Student: The target is a YkgJ family cysteine cluster protein from Methanogenium: MEHEDFTCTMCGRCCFGMGKYVKAIGQMGAGQVAVKHEISGETCYATIPRKYRDDFDFAEARSVTEGWCPFLIEEDGEYPCIIFDTAPKFCRDFQCCRMRVFDADGTPVARVKGKGSVLTDDNVFSEWWKTTIATLPDDSWEEGASSLLKQKGYRAVWYE

The starting minibinder is: QRMYERFVDRSPEELIEILREIIREKKMFFPNEYDDDRYNELMQRVEDARDDPDMLEMIAMILYKQLMNR

Computed backbone of the complex, before any changes:
Amino acid sequence: MEHEDFTCTMCGRCCFGMGKYVKAIGQMGAGQVAVKHEISGETCYATIPRKYRDDFDFAEARSVTEGWCPFLIEEDGEYPCIIFDTAPKFCRDFQCCRMRVFDADGTPVARVKGKGSVLTDDNVFSEWWKTTIATLPDDSWEEGASSLLKQKGYRAVWYE
Amino acid sequence: QRMYERFVDRSPEELIEILREIIREKKMFFPNEYDDDRYNELMQRVEDARDDPDMLEMIAMILYKQLMNR
């Protein structure tokens, strides 16, 4: 089964609660901040791209203790991390799902972390998954899932 | 490769117990890096995430990867 390189789709889900754990701990100029990830223990120096510098407020970012990661913004219906390219290694390497499902038009339908762990807003898809793919044997479900999804007109993109 | 299977579909209570065990192992095997203050901090961060299963899974993936890479 072919696997693709994972890329963040800027859905924001992983970052909406990271304000408890990702801290802006220092500023070394208009475009560079020191960042600590309190779970991994990593400290790094991140760069804020020029397009975001005028709107970045270090005192506000430093004050975040819960909720959204201080480096997460909302932009045109997406949720980019403004320091992504230089963010803590864990954030840059984090893979939030094993597989994504797209419909025939390329529109995202679901994120999948396991046979019993499907994240989707599409109730029809969710019910179909529960009655078909979720019933496959645990030790061989991935190939069967890809076949069933393809038969239904979906495209599965596997990362692991 | 089976990391998602270890942590996915677990109840919050199960995830918290798995995370506590990982933290205890990190302290046991790496005592120079994980003193009592760091241990207590990590235990608190797990507890802070009790109501957020996605965050518990994310924390588990972080700590487990660090343990396996040492």

All structures and binding outcomes here are computed, not measured.

The first swap is E57I, at a binder glutamate in helix 3 that forms a salt bridge with target K113. Would it leave the binder binding any differently?

Tutor: Yes, more weakly, by prediction. The variant has no reliable placement on the target, probably because isoleucine cannot pair with the lysine's charge. The start remains the running best.

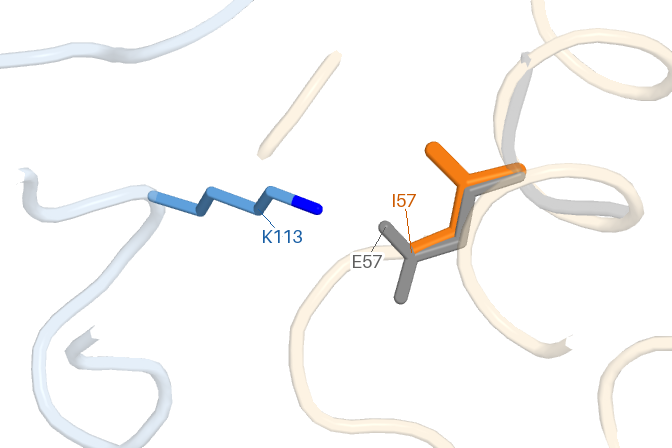
E57I beside target K113, with the old side chain gray, the new one orange and target residues blue. In every panel, a dashed line is a polar contact in that particular model; the text goes by what most predictions agree on, which may be fewer bonds.

Student: Binder loop residue Y4 hydrogen-bonds to the backbone of target Q95 and C97 and lies against C96, C97, R98, K113 and E160. How does Y4D alter recognition?

Tutor: Predicted recognition worsens, and the docking becomes uncertain. A short, charged aspartate probably cannot cover the surface the ring does.

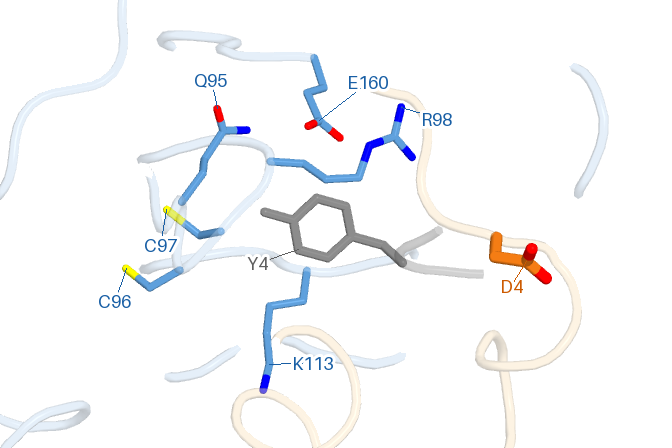
Y4D with target Q95, C96, C97, R98, K113 and E160.

Student: Back to the salt bridge with target K113: tighter or looser binding after E57D?

Tutor: Looser, in the prediction, again without a dependable arrangement. Aspartate keeps the charge but is one carbon shorter, so reach seems to matter too.

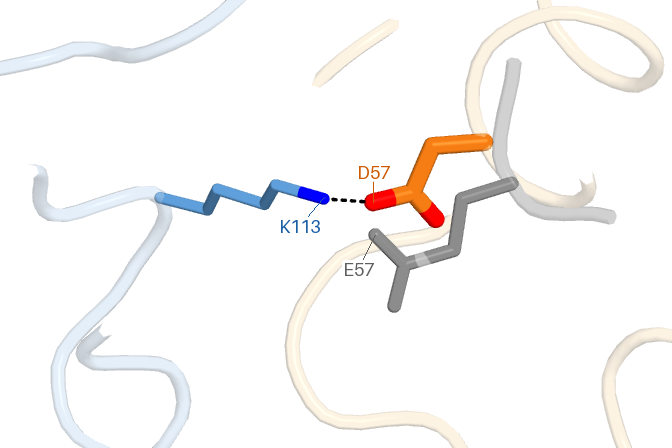
E57D beside target K113.

Student: In binder helix 2, R45 rests against target Y21 and I39 and forms a salt bridge with E38. Is the R45M variant a stronger binder or a weaker one?

Tutor: A much stronger one, as modelled, and it becomes the running best. Methionine gives up the salt bridge but touches all three residues. A flexible, nonpolar chain probably suits the tyrosine and isoleucine better than a charged one.

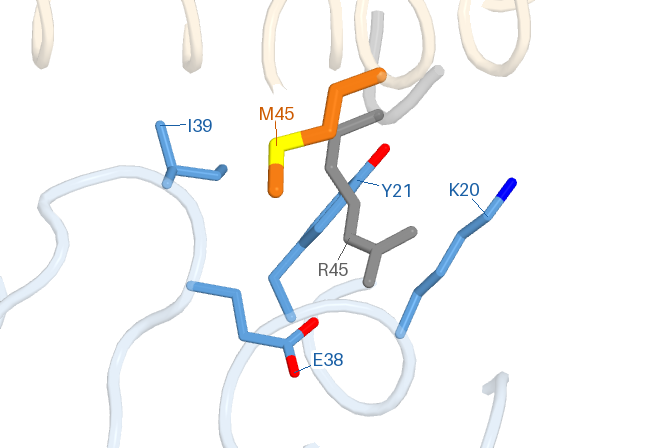
R45M with target K20, Y21, E38 and I39.

Student: That methionine touches target Y21, E38 and I39, while binder R38, also in helix 2, hydrogen-bonds to the backbone of E38 and I39. Is R38H/M45L bad news for binding?

Tutor: Yes, the prediction is far worse, with no trustworthy placement. Histidine may fall short of the backbone, or branched leucine may fit poorly; the pair cannot tell us which.

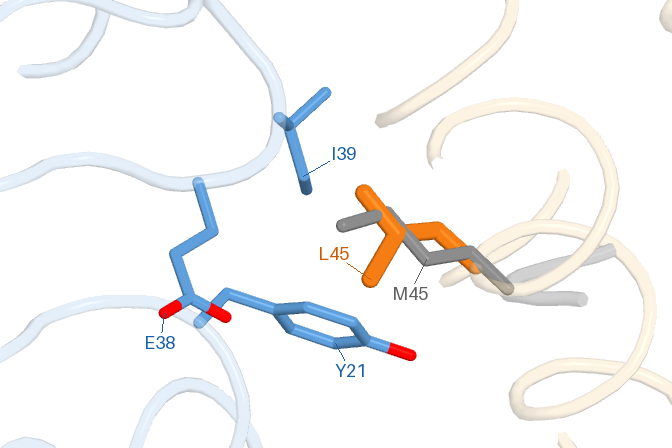
M45L with target Y21, E38 and I39.

Student: Binder loop residue D9 touches target G116, and M58 in helix 3 meets C14 and F94. Would D9A/M58I change binding?

Tutor: No, essentially no change is predicted, so neither swap is kept. Alanine makes no lasting contact, isoleucine keeps both partners, and binder K65 and Q66 now reach target F90. Isoleucine seems an adequate nonpolar substitute.

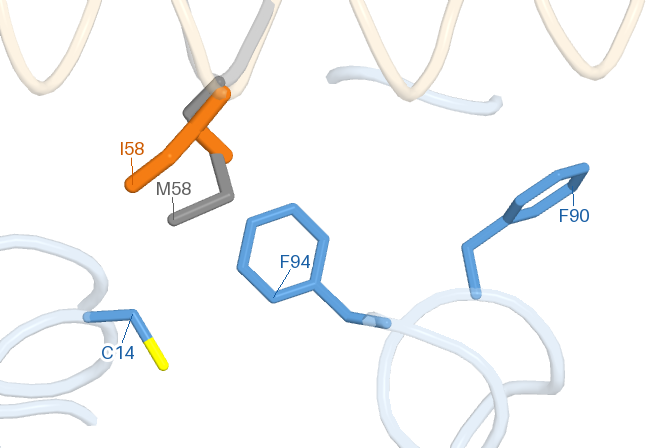
M58I with target C14, F90 and F94.

Student: In binder helix 3, M55 covers target G17, M18 and Y21, while Q66 touches S40 and hydrogen-bonds to its backbone. How does M55A/Q66I alter recognition?

Tutor: Computed recognition worsens sharply. Alanine only grazes Y21, isoleucine touches S40 without the hydrogen bond, and binder Y4 loses target E160. Uncovering the patch under M55 is a plausible cause, though neither swap is isolated.

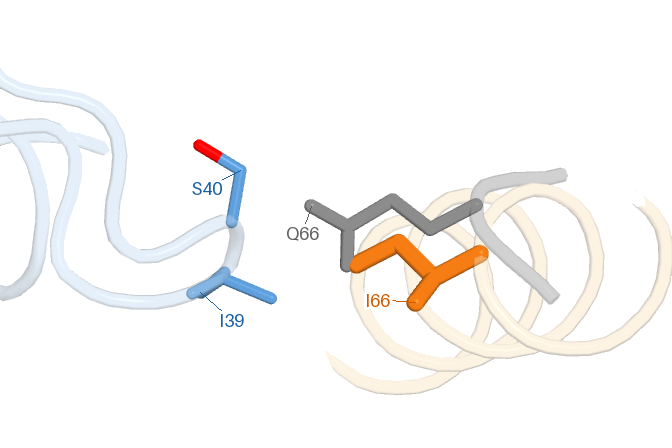
Q66I with target I39 and S40.

Student: Binder loop residue V8 leans on target K113. Tighter or looser after V8A?

Tutor: Tighter, by prediction, making this the running best. Alanine still touches K113, and new hydrogen bonds link binder M3 and Y4 to target E160, and Y4 to the C96 backbone. The smaller side chain may let the loop settle closer.

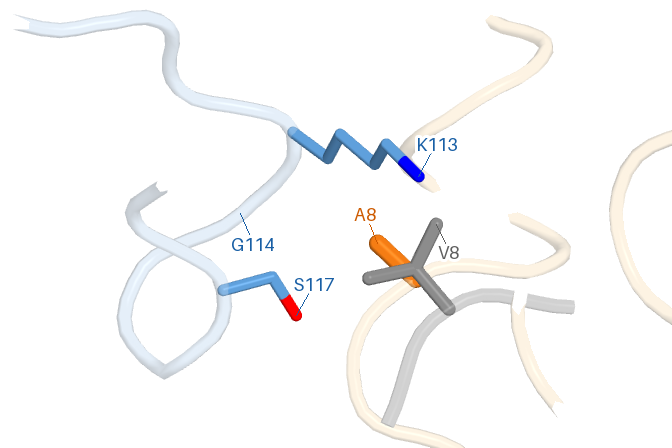
V8A with target K113, G114 and S117.

Student: E47, in binder helix 2, has no persistent target contact. Is the E47D variant stronger or weaker?

Tutor: Neither; it is expected to bind about equally and is not kept. Aspartate makes no lasting contact either, which probably explains it.

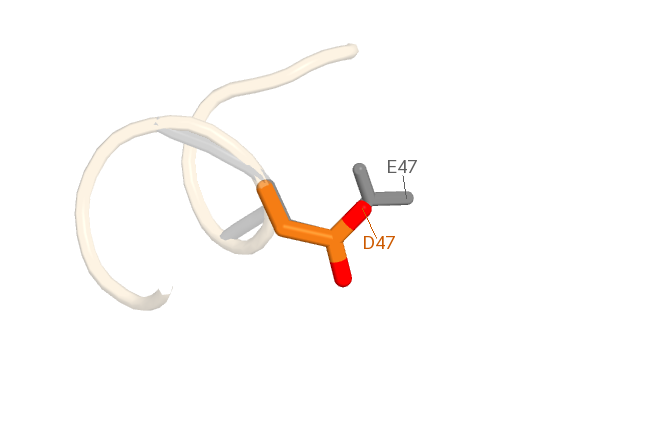
E47D, with no target residue close enough to draw.

Student: Binder loop residue E5 brushes target R98 and E160, and M45 lies against Y21, E38 and I39. Is E5D/M45W bad news?

Tutor: Yes, predicted binding falls steeply. Aspartate only brushes R98, tryptophan keeps all three partners, and binder D9 loses a backbone hydrogen bond to target S117. The large ring may fit awkwardly, but these contacts don't settle the cause.

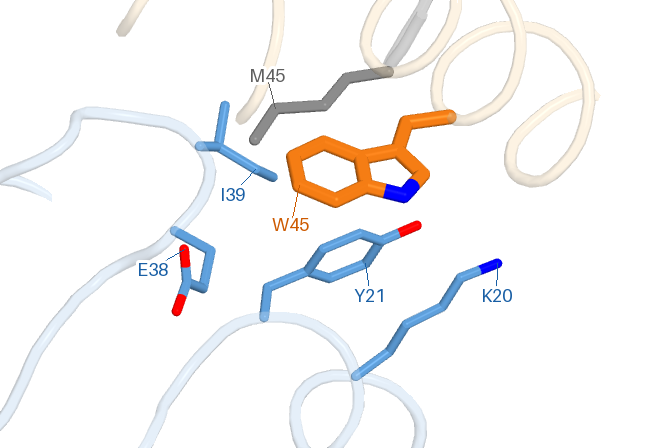
M45W with target K20, Y21, E38 and I39.

Student: Binder loop residue D51 has no regular target partner, and K65 in helix 3 only skims target D93. Would D51N/K65Y bind differently from the running best?

Tutor: Yes, more strongly in the prediction, and both swaps carry forward. N51 stays out of contact, while Y65 hydrogen-bonds to target K89 and D93 and rests against F90 and D93. That suggests the tyrosine helps, though it is not tested alone. The binder's first residues also rearrange: R2 hydrogen-bonds to target Q95 and E160, and M3 meets F90, while M3 and Y4 lose some hydrogen bonds.

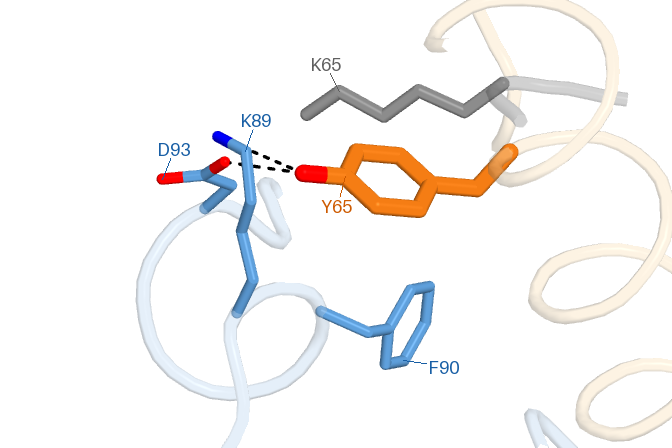
K65Y with target K89, F90 and D93.

Student: Binder R38 hydrogen-bonds to the backbone of target E38 and I39, and binder Q66 to that of S40. How does R38L/Q66R alter recognition?

Tutor: Modelled recognition worsens greatly, and the binder shifts position. Leucine has no lasting contact, and the new arginine only grazes E38 and I39. Binder M3, Y4 and M45 each lose a contact, though R2 and E57 gain some. Losing the hydrogen bonds to this target loop probably loosens the hold.

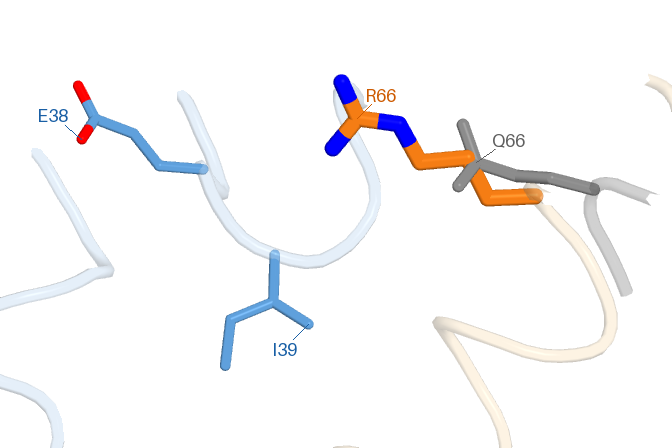
Q66R with target E38 and I39, the old binder overlaid on the new pose.

Student: R38F/I59R replaces the same backbone-binding arginine and a helix 3 isoleucine that touches target I39. Tighter or looser?

Tutor: Much looser, as computed, with no convincing placement. Phenylalanine cannot donate those hydrogen bonds, and arginine brings charge to a nonpolar contact. Either could be responsible.

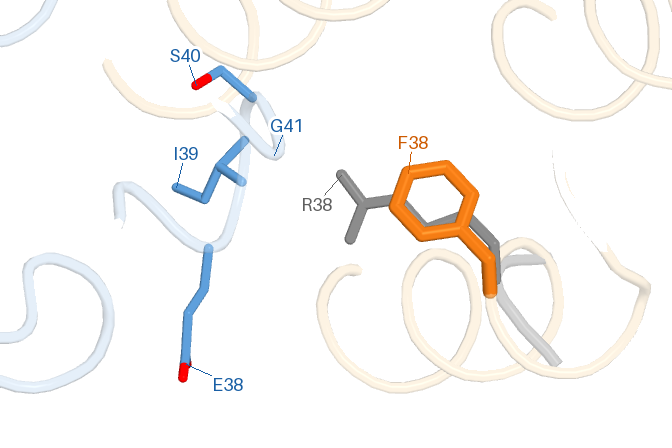
R38F with target E38, I39, S40 and G41.

Student: Binder Y4 now spans target Q95 through R98 and K113, while L63 in helix 3 touches I39. Is the Y4Q/L63F variant stronger or weaker?

Tutor: Far weaker, by prediction. Glutamine hydrogen-bonds to the Q95 backbone but loses C96 and R98, and phenylalanine hardly reaches I39. Binder R2 changes partners, M3 leaves target F90, and binder D54 pairs with target R13. Poorer coverage at either swapped site could explain the drop.

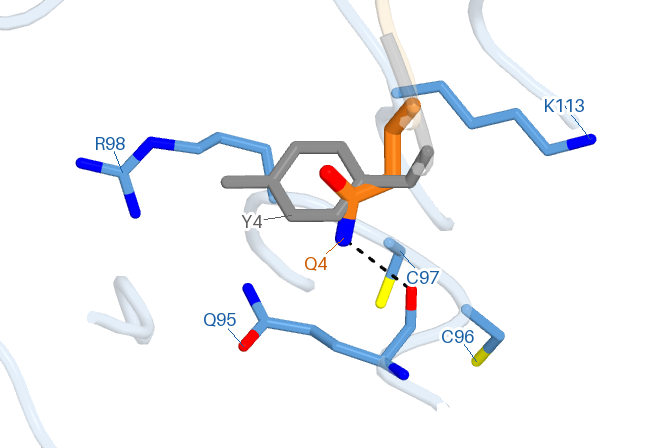
Y4Q with target Q95, C96, C97, R98 and K113.

Student: Is R38N alone, at the arginine bonded to the backbone of target E38 and I39, bad news?

Tutor: Yes, very bad news for predicted binding. Asparagine can donate hydrogen bonds, yet holds no lasting contact here. This isolates the position and suggests that arginine's long reach and charged tip matter, consistent with the histidine, leucine and phenylalanine variants.

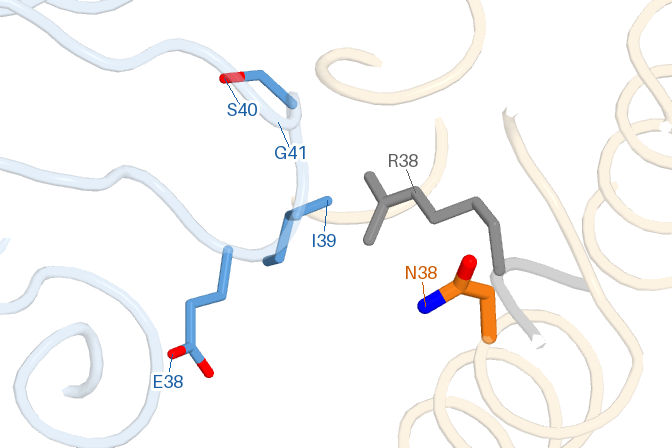
R38N with target E38, I39, S40 and G41.

Student: Binder M45 meets target Y21, E38 and I39, and binder M55 meets G17, M18 and Y21. Would M45N/M55Y bind any differently?

Tutor: Yes, far more weakly in the prediction, and its placement is uncertain. Asparagine may be too short and polar, or tyrosine too bulky beside G17.

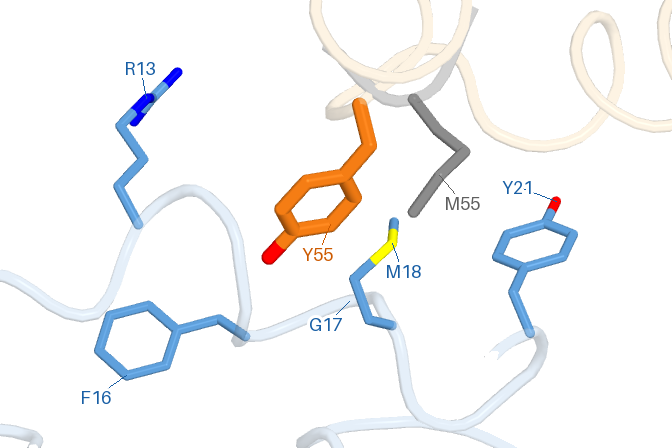
M55Y with target R13, F16, G17, M18 and Y21.

Student: Binder E5 now just brushes target K113, and Q66 touches S40 and hydrogen-bonds to its backbone. How does E5M/Q66T alter recognition?

Tutor: Predicted recognition improves, and both swaps are kept. Methionine settles against K113, perhaps along the lysine's nonpolar stem. Threonine touches S40 without the hydrogen bond, so that bond appears dispensable here. Neither swap can be credited alone.

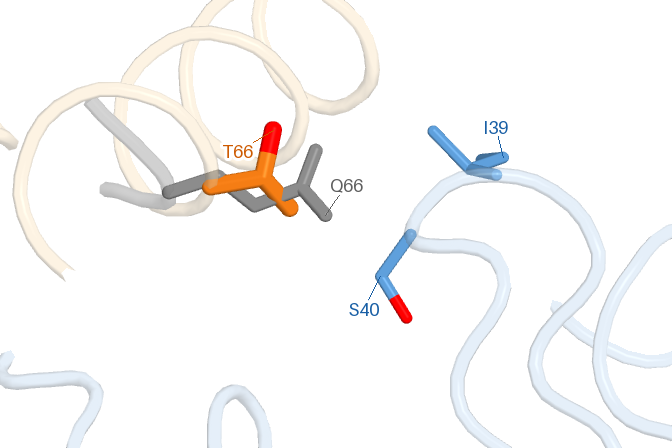
Q66T with target I39 and S40.

Student: Which design is best overall?

Tutor: This last one, carrying E5M/V8A/R45M/D51N/K65Y/Q66T. It has a confidently modelled interface and is predicted to bind far better than the start: QRMYMRFADRSPEELIEILREIIREKKMFFPNEYDDDRYNELMQMVEDARNDPDMLEMIAMILYYTLMNR

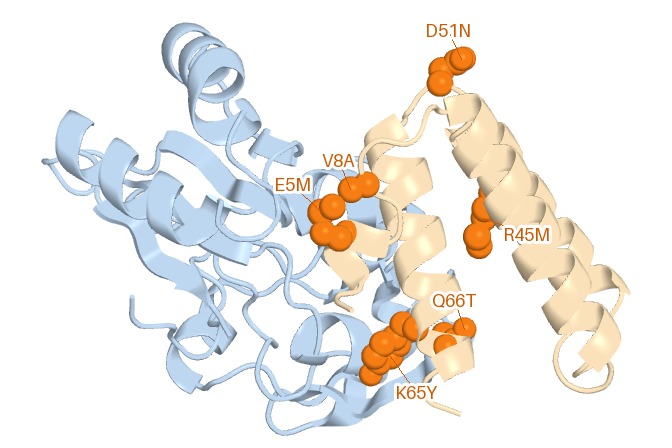
The final complex, with the target pale blue, the binder pale orange and side chains that differ from the start as orange spheres.

Student: What does this target want from a binder?

Tutor: The predictions favor three binder anchors: arginine at 38 for the backbone of target E38 and I39, glutamate at 57 for target K113, and tyrosine at 4 across target Q95 through R98.

They also favor nonpolar coverage: methionine at binder 45 against target Y21 and I39, and, on evidence from paired swaps, methionine at 55 over target G17 and M18. Binder I59, I62 and L63 gather around target I39, while binder 58, beside target C14, appears to accept methionine or isoleucine. A small residue at binder 8 is favored, and Y65, M5 and T66 each belong to an improved pair.

The predictions argue against shortening the anchors, even with charge or polarity preserved. Less certainly, they discourage large rings or short side chains at binder 45 and 55, and added charge beside target I39.